# Reading an antibody interface on a Pseudomonas DUF3757 protein

A tryptophan on a strand of the target, a DUF3757 domain-containing protein from Pseudomonas, is the landmark of this site, and both chains of the starting antibody Fv reach toward it. All structures and binding effects described here are computed, and none has been measured.

Target: MKLKQLVLGVAVMLSGQAWANVTEYCPSPSDIKEAAPGVYKAPTASGDGEWYGVSQTGQGPVGEFELAIFAPHKDVEGETAIGEVLRCGYKLQKGGAVDMHFKREGVVASIETNGPWEEWNSRYYCDNKKVRGCAFKEVVRASKR

Starting Fv: VH: QVQLQESGPGLVKPSETLSLTCTVSGFTSSIHDYHWVRQAPGKGLEWLGVILPLGDIRYNTPFTSRLTISVDTSKNQFSLKLSSVTAADTAVYYCARGIIMSMAHWGQGTLVTVSS VL: EIVLTQSPDFQSVTPKEKVTITCRASQSISTALHWYQQKPDQSPKLLIKHASTLISGIPSRFSGSGSGTDFTLTINSLEAEDAATYYCQQYGNNIVTFGQGTKLEIK

Backbone model:
């Protein structure tokens, strides 16, 4: 059946790029919106999933980015670590803080260990306040993306 | 602006436990690392230990058997207990807050004297 | 385990001159090094993080450089208020250590 093969061919071609090399960042403060008091959301760079956070210490507009934390799944060998970005942390302008979490099922992260991510006590930290200063690659499984 | 304040007894008898509390205005343990550092009179800085942003605690190697650091987020406090003290533990004790071990905010320090 | 050795232990300096303080690590720590200033009866003050990043509010006469094992704090035009003890601090091995300190006095 030519129609089934055509659909499969098109889907495979489109999904191949989404599988490889998706770069994400801790969202810039201006992209983080308060959806409800103390509840924050931001879009992902890929457009899949979301950044989500609930502040336990305040509300109002997001201020400066402070710190990102990455946890490797295994002991790191070489220049690339595979694991999860646990949070991107921000001050709130009126006081308090919010941790933003990357919310997307089935995604792992890859970081370069010779960049701005610094290892301490089996975790990696990035406090680079430059726009998109704490970057990671999404490693996604073959998906319906 | 964050402020840190050490409190506790200024005099402790040998062999007893030194106990200090740091009160932090605007405690944000999810982002910051919180430290205890001491300085014996006329001497340099000595790091004792840290509470990391996700709650893990690390101690300097000489203190692992004697030192306990704990946190009470409901009171915006973290604490130090150092057991079996001697005169060598006489020092000014500081609490500090950092990001990636860069301690930008310090308490004013409290002198603890170990003496009979 | 990582020992930081500062040089010199003490230096008497004239205002307006350039001052250089060195810190040598016993093992490579990449750029995992911070610098602090401490005046008598005061808490330490963070000057420089990550070997070379100047902290907001610190005068631009202060700068830091180095990576690996050899690090330098520079004060380009010394002011009288810079009389203090300076400490390097490392965090490259899951333990924090400080150098022994460098005391600067003004002539």
């Amino acid at each position: 059946m030519k129609l089934k093969q055509l659909v499969l061919g098109v889907a495979v071609m489109l999904s191949g790029q989404a599988w490889a090399n998706v770069t994400e960042y801790c969202p810039s403060p201006s992209d983080i919106k308060e959806a409800a008091p103390g509840v924050y959301k931001a879009p992902t760079a890929s457009g899949d999933g979301e950044w989500y956070g609930v502040s336990q210490t305040g509300q109002g507009p997001v201020g400066e980015f402070e710190l990102a934390i990455f946890a490797p799944h295994k002991d790191v060998e070489g220049e690339t670590a595979i694991g999860e970005v646990l949070r991107c942390g921000y001050k709130l302008q009126k006081g308090g803080a919010v941790d933003m979490h990357f919310k997307r099922e089935g995604v792992v992260a890859s970081i370069e260990t010779n960049g701005p991510w610094e290892e301490w006590n089996s975790r990696y930290y990035c406090d680079n306040k430059k726009v998109r200063g704490c970057a990671f690659k999404e490693v996604v499984r073959a998906s319906k993306r | 602006q964050v402020q840190l304040q050490e409190s506790g007894p200024g005099l402790v008898k040998p062999s007893e436990t030194l106990s200090l509390t740091c009160t932090v205005s605007g405690f944000t343990s999810s982002i910051h690392d919180y430290h205890w550092v001491r300085q014996a009179p006329g001497k340099g800085l000595e790091w004792l230990g840290v509470i990391l942003p996700l709650g893990d605690i690390r101690y300097n190697t000489p203190f692992t058997s004697r030192l306990t650091i704990s946190v009470d987020t409901s009171k915006n406090q973290f604490s130090l207990k150092l057991s079996s003290v001697t005169a060598a533990d006489t020092a000014v004790y500081y609490c500090a807050r950092g990001i990636i071990m860069s301690m930008a905010h310090w308490g004013q320090g409290t002198l603890v004297t170990v003496s009979s | 385990e990582i020992v930081l050795t500062q040089s010199p232990d003490f230096q008497s300096v004239t205002p307006k001159e350039k001052v250089t303080i060195t810190c040598r690590a016993s093992q490579s720590i990449s750029t995992a090094l911070h610098w602090y200033q401490q005046k008598p009866d005061q808490s330490p003050k963070l000057l420089i993080k990550h070997a070379s990043t100047l902290i907001s509010g610190i005068p631009s006469r202060f700068s830091g450089s180095g990576s690996g094992t050899d690090f330098t704090l520079t004060i380009n035009s010394l002011e009288a208020e810079d009389a203090a003890t300076y400490y390097c601090q490392q965090y490259g091995n899951n333990i924090v250590t400080f150098g022994q300190g460098t005391k600067l006095e003004i002539k």

Numbering runs sequentially along each chain and follows no antibody scheme. Antibody residues are marked heavy or light, and the rest belong to the target.

The tryptophan is W120, and around it sit heavy V50, heavy L52, heavy R58, heavy M101 and light Y91. The light chain also meets the acidic E118 and D127, while heavy CDR-H1 lies over the strands carrying E66 and D99.

## Heavy D56->T

Heavy D56->T, in CDR-H2, comes out far behind the starting design in the prediction. The aspartate only grazes target N121 and R123, yet with threonine the model cannot place the antibody reliably. A negative charge near R123 may matter, or the aspartate may shape its loop, but such faint contacts do not explain so large a drop.

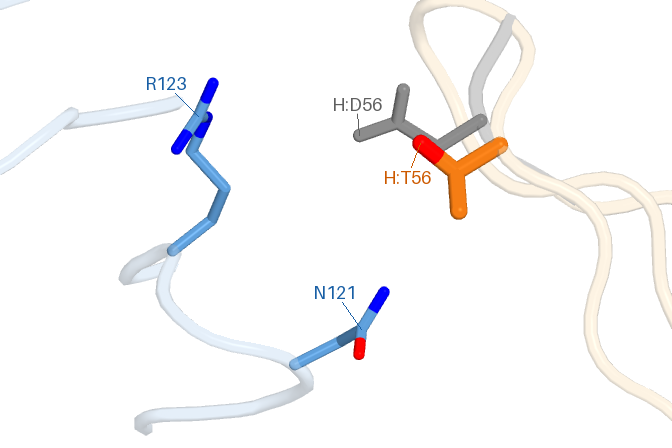
Heavy D56->T is shown with the old side chain in gray, the new one in orange, and target N121 and R123 in blue. The close-ups each come from a single predicted structure, whose polar contacts are dashed; the discussion ignores those that don't recur across predictions.

## Light Y91->F

With light Y91->F in CDR-L3, the variant scores below the start. The tyrosine lies against target E118 and W120, hydrogen bonding to the former and making a backbone hydrogen bond with the latter. Phenylalanine keeps the ring but lacks the hydroxyl. The new complex is uncertain, so I can only infer that the cost lies in the bond to E118.

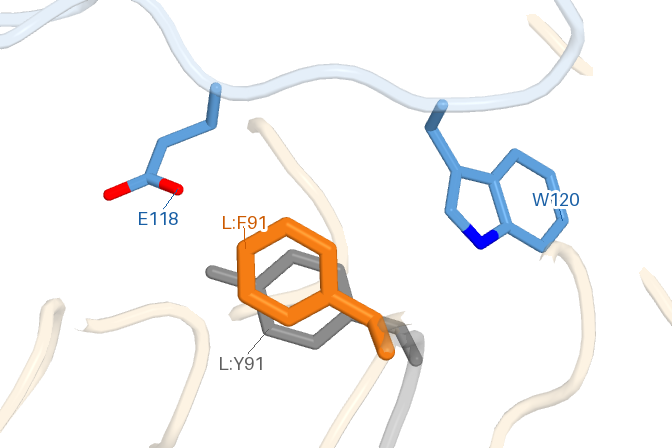
Light Y91->F is shown beside target E118 and W120.

## Heavy R58->L

Heavy R58->L, in CDR-H2, makes the antibody much less likely to bind, by the model. The arginine runs alongside target W120 and N121 and hydrogen bonds to N121. Leucine cannot make that bond, and its forked end may fit poorly beside the indole. With no dependable structure for the variant, these possibilities cannot be separated.

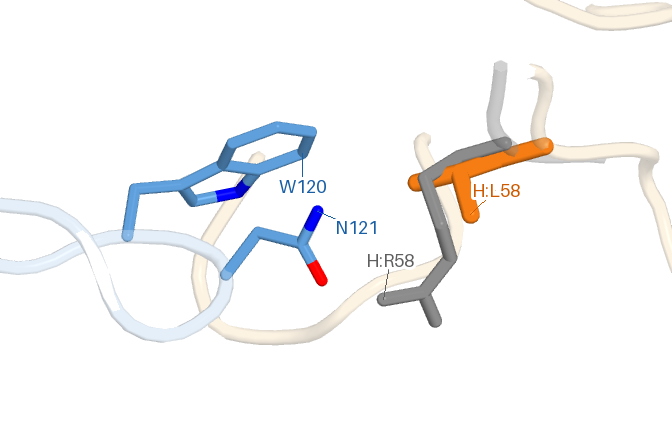
Heavy R58->L appears with target W120 and N121.

## Light N94->V

The CDR-L3 mutation light N94->V falls behind the start in the prediction. The asparagine hydrogen bonds to the backbone of target N121, in the loop just after the tryptophan. Valine gives no trustworthy binding geometry, plausibly because its side chain offers that backbone no polar partner.

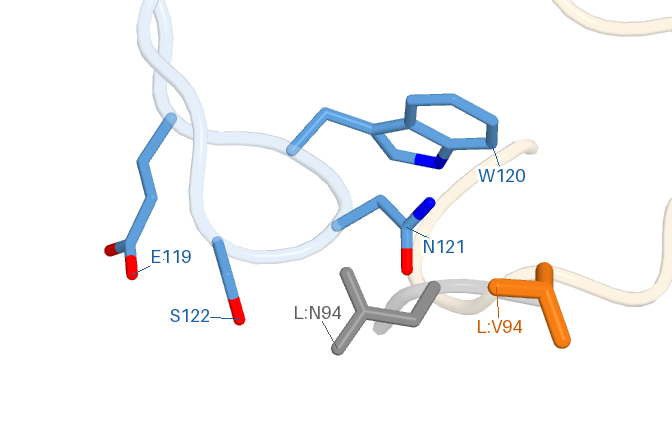
Light N94->V is drawn with target E119, W120, N121 and S122.

## Heavy R58->G

Heavy R58->G scores below the start, though less severely than leucine. Glycine leaves no side chain to meet target W120 or N121, and the model settles on no clear arrangement. Lost packing and a more flexible backbone are both reasonable suspects.

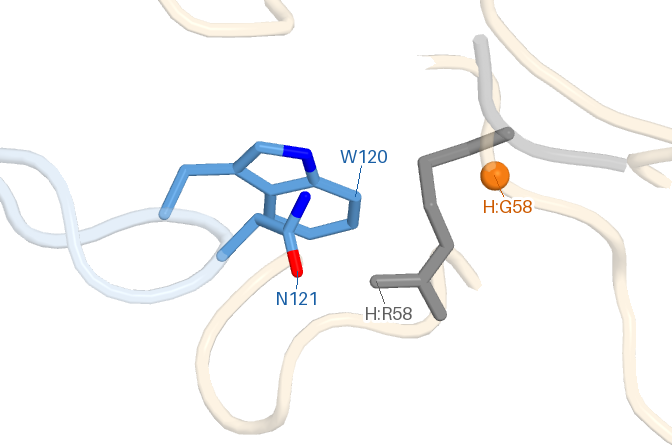
Heavy R58->G is shown near target W120 and N121.

## Light I95->T

Light I95->T, in CDR-L3, comes out ahead in the prediction and becomes the current lead. Isoleucine and threonine both just brush target W120, and elsewhere heavy L54 loses its contact with R123, so the contacts do not account for the gain. Perhaps a smaller, more polar side chain suits the loop itself.

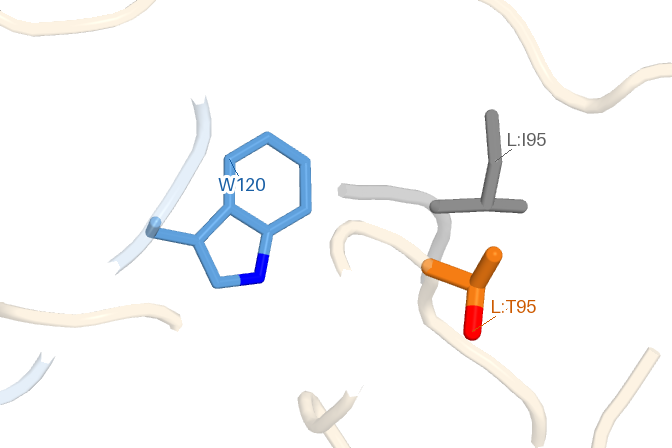
Light I95->T appears beside target W120.

## Light Y91->N

Light Y91->N scores far below the current lead. Asparagine is polar, but it is probably too short to replace the tyrosine's bond to target E118, and it has no ring to lay against W120. No reliable complex emerges. Taken with the milder loss from phenylalanine, this suggests that ring and hydroxyl both contribute.

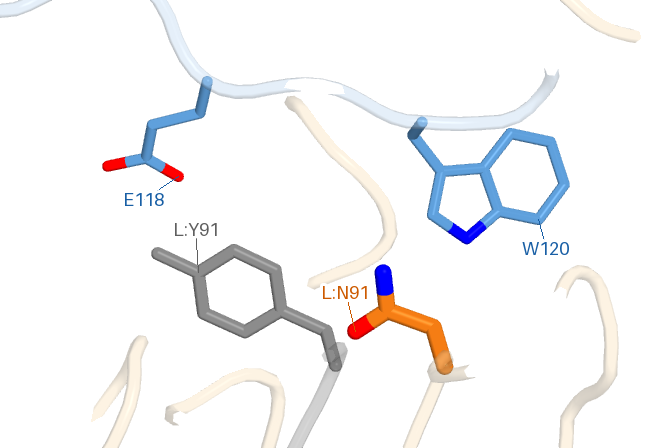
Light Y91->N is drawn with target E118 and W120.

## Heavy V50->W

By the model, the variant with heavy V50->W in CDR-H2 is far less likely to bind than the current lead. The valine rests directly against target W120, among other antibody side chains. A bulky indole probably has no room there, although the variant's placement is too uncertain to show a clash.

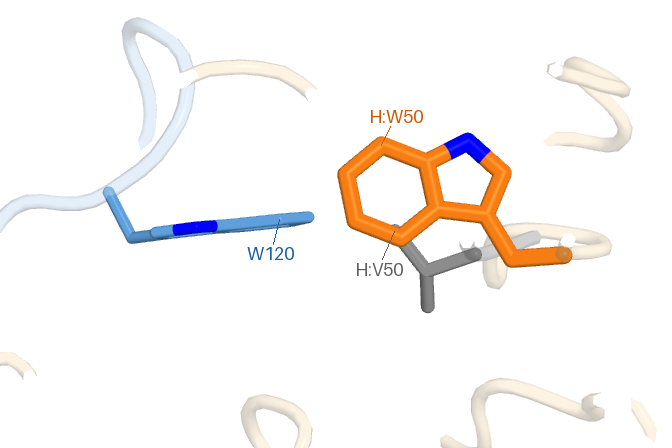
Heavy V50->W is shown with target W120.

## Heavy I31->N

Heavy I31->N, in CDR-H1, scores above the current lead and is carried forward with light I95->T. Isoleucine lies against target E66 and G89, whereas asparagine lies against E66 and L67. Its neighbors change too: heavy S30 gains backbone and side-chain hydrogen bonds to R87, and heavy H32 gains a bond to E66, while heavy L54 loses contact with R87. My reading is that an amide suits this charged patch better than a hydrocarbon does and lets the loop settle into a polar network.

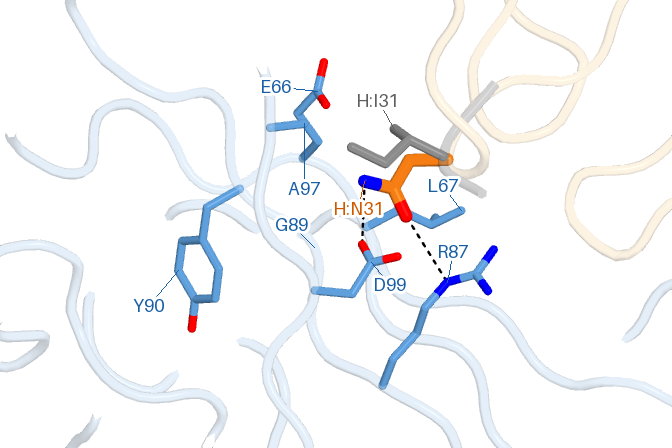
Heavy I31->N appears among target E66, L67, R87, G89, Y90, A97 and D99.

## Light T95->P

The prediction puts light T95->P behind the current lead, so threonine stays. Proline gives up the threonine's faint contact with target W120. Light N94 and light V96 now lean against W120, and heavy I100 against E118, but light N94 loses its hydrogen bond to the N121 backbone. Proline may reshape the loop at the expense of that bond, which would fit the result for light N94->V.

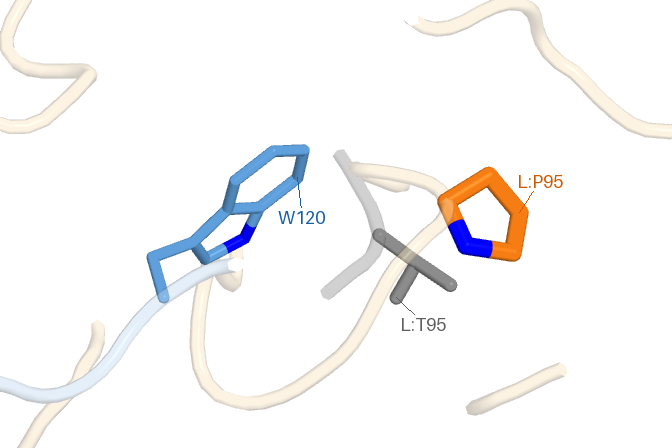
Light T95->P is drawn near target W120.

## Heavy R58->V

Heavy R58->V is more likely to bind than the current lead, by the model, and joins the retained mutations. Valine keeps the contact with target W120 while giving up N121, hydrogen bond included. Elsewhere, heavy F27 gains contact with E66.

The arginine's bond therefore looks dispensable, at least here. A compact, beta-branched side chain may fit where leucine is awkward and glycine supplies too little. However, those variants lack light I95->T and heavy I31->N, so the background could also contribute to the difference.

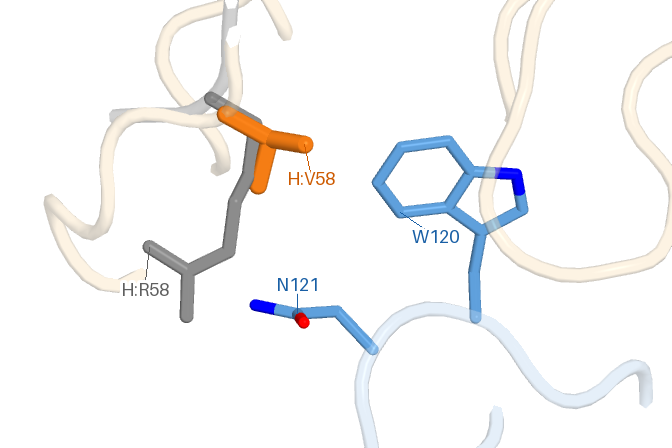
Heavy R58->V is shown beside target W120 and N121.

## Heavy F27->D

Heavy F27->D, in CDR-H1, scores about level with the current lead and is not kept. The phenylalanine spreads across target E66, K91, G96 and A97, while aspartate holds no lasting contact with the target. That packing looks substantial but apparently contributes little overall.

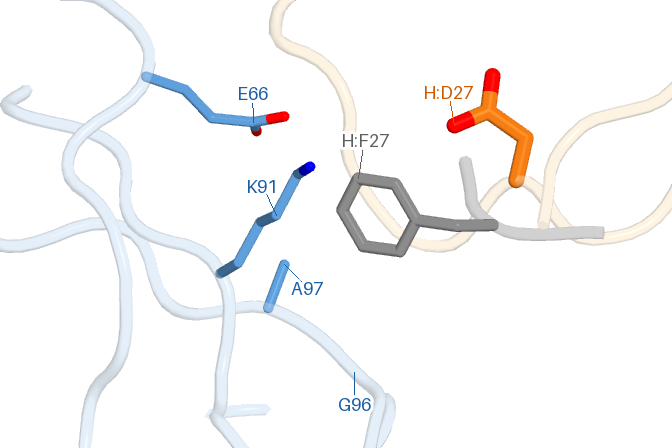
Heavy F27->D appears with target E66, K91, G96 and A97.

## Heavy M101->H

In CDR-H3, heavy M101->H comes out roughly even in the prediction, and methionine stays. Histidine preserves the packing against target W120 and adds a hydrogen bond to it, while heavy I99 picks up contact with E66. The cost of stripping water from a polar ring may offset these additions.

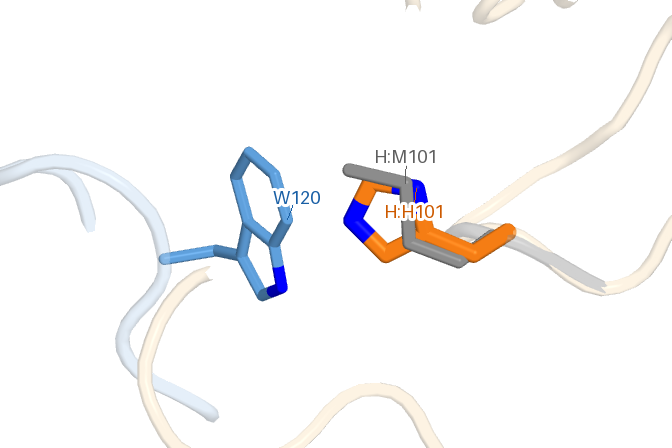
Heavy M101->H is drawn beside target W120.

## Heavy F27->Y

Heavy F27->Y is about as likely to bind as the current lead, by the model, and is not adopted. Tyrosine stays against target E66, K91 and A97, loses G96, and adds a hydrogen bond to E66. As with aspartate, the position seems tolerant of quite different contacts.

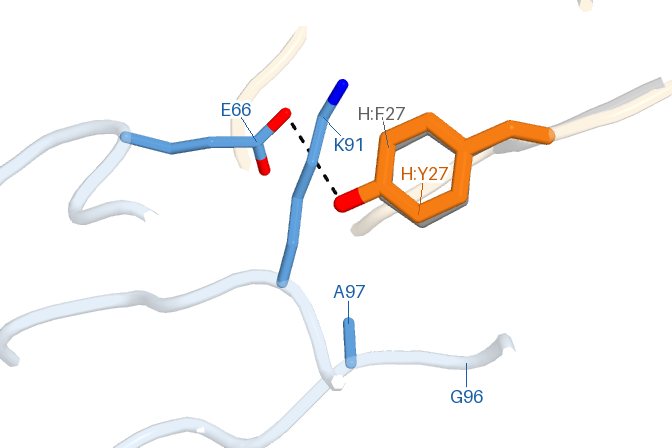
Heavy F27->Y is shown with target E66, K91, G96 and A97.

## Light I95->T, heavy I31->N and heavy R58->V together

The best design overall carries these three mutations and comes out far ahead of the start in the prediction.

Final Fv: VH: QVQLQESGPGLVKPSETLSLTCTVSGFTSSNHDYHWVRQAPGKGLEWLGVILPLGDIVYNTPFTSRLTISVDTSKNQFSLKLSSVTAADTAVYYCARGIIMSMAHWGQGTLVTVSS VL: EIVLTQSPDFQSVTPKEKVTITCRASQSISTALHWYQQKPDQSPKLLIKHASTLISGIPSRFSGSGSGTDFTLTINSLEAEDAATYYCQQYGNNTVTFGQGTKLEIK

Its interface is modelled with confidence. Heavy S29, heavy N31 and heavy H32 all hydrogen bond to target E66, and the framework residue heavy W47 joins the group around W120.

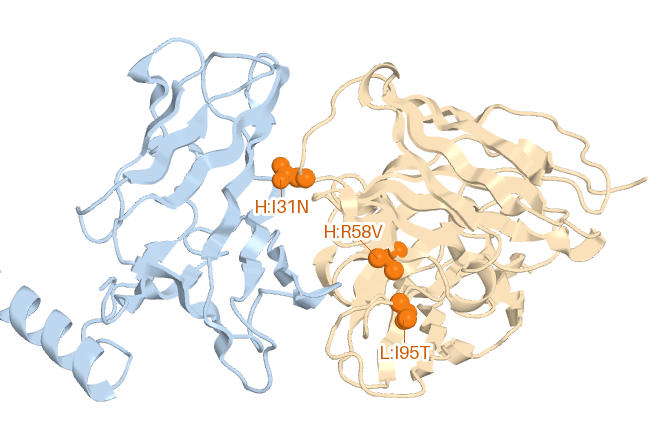
The whole final complex is shown with the target in pale blue, the antibody in pale orange, and side chains that differ from the start as orange spheres.

## What this target wants from a binder

The predictions favor a close, mostly nonpolar fit around W120, with compact valines at heavy 50 and heavy 58, supported by heavy W47, heavy L52 and heavy M101. Light 91 does best as tyrosine, offering a ring to W120 and a hydroxyl to E118. Nearby, the model prefers asparagine at light 94 for the N121 backbone, and threonine at light 95.

Over E66, R87 and D99, the predictions favor a polar CDR-H1 with asparagine at heavy 31. Heavy I100 covers L67 and Y125 through D127, light K49 forms a salt bridge with D127, and light H50 hydrogen bonds to E118 and D127, though no variant tests these positions.

The model argues against bulk at heavy 50, proline at light 95, and removing the polar groups at light 91 or light 94. In the starting background it also disfavors threonine in place of heavy D56, and leucine or glycine at heavy 58. Heavy 27 and heavy 101 allow some freedom, but an extra hydrogen bond at either brings no clear predicted gain.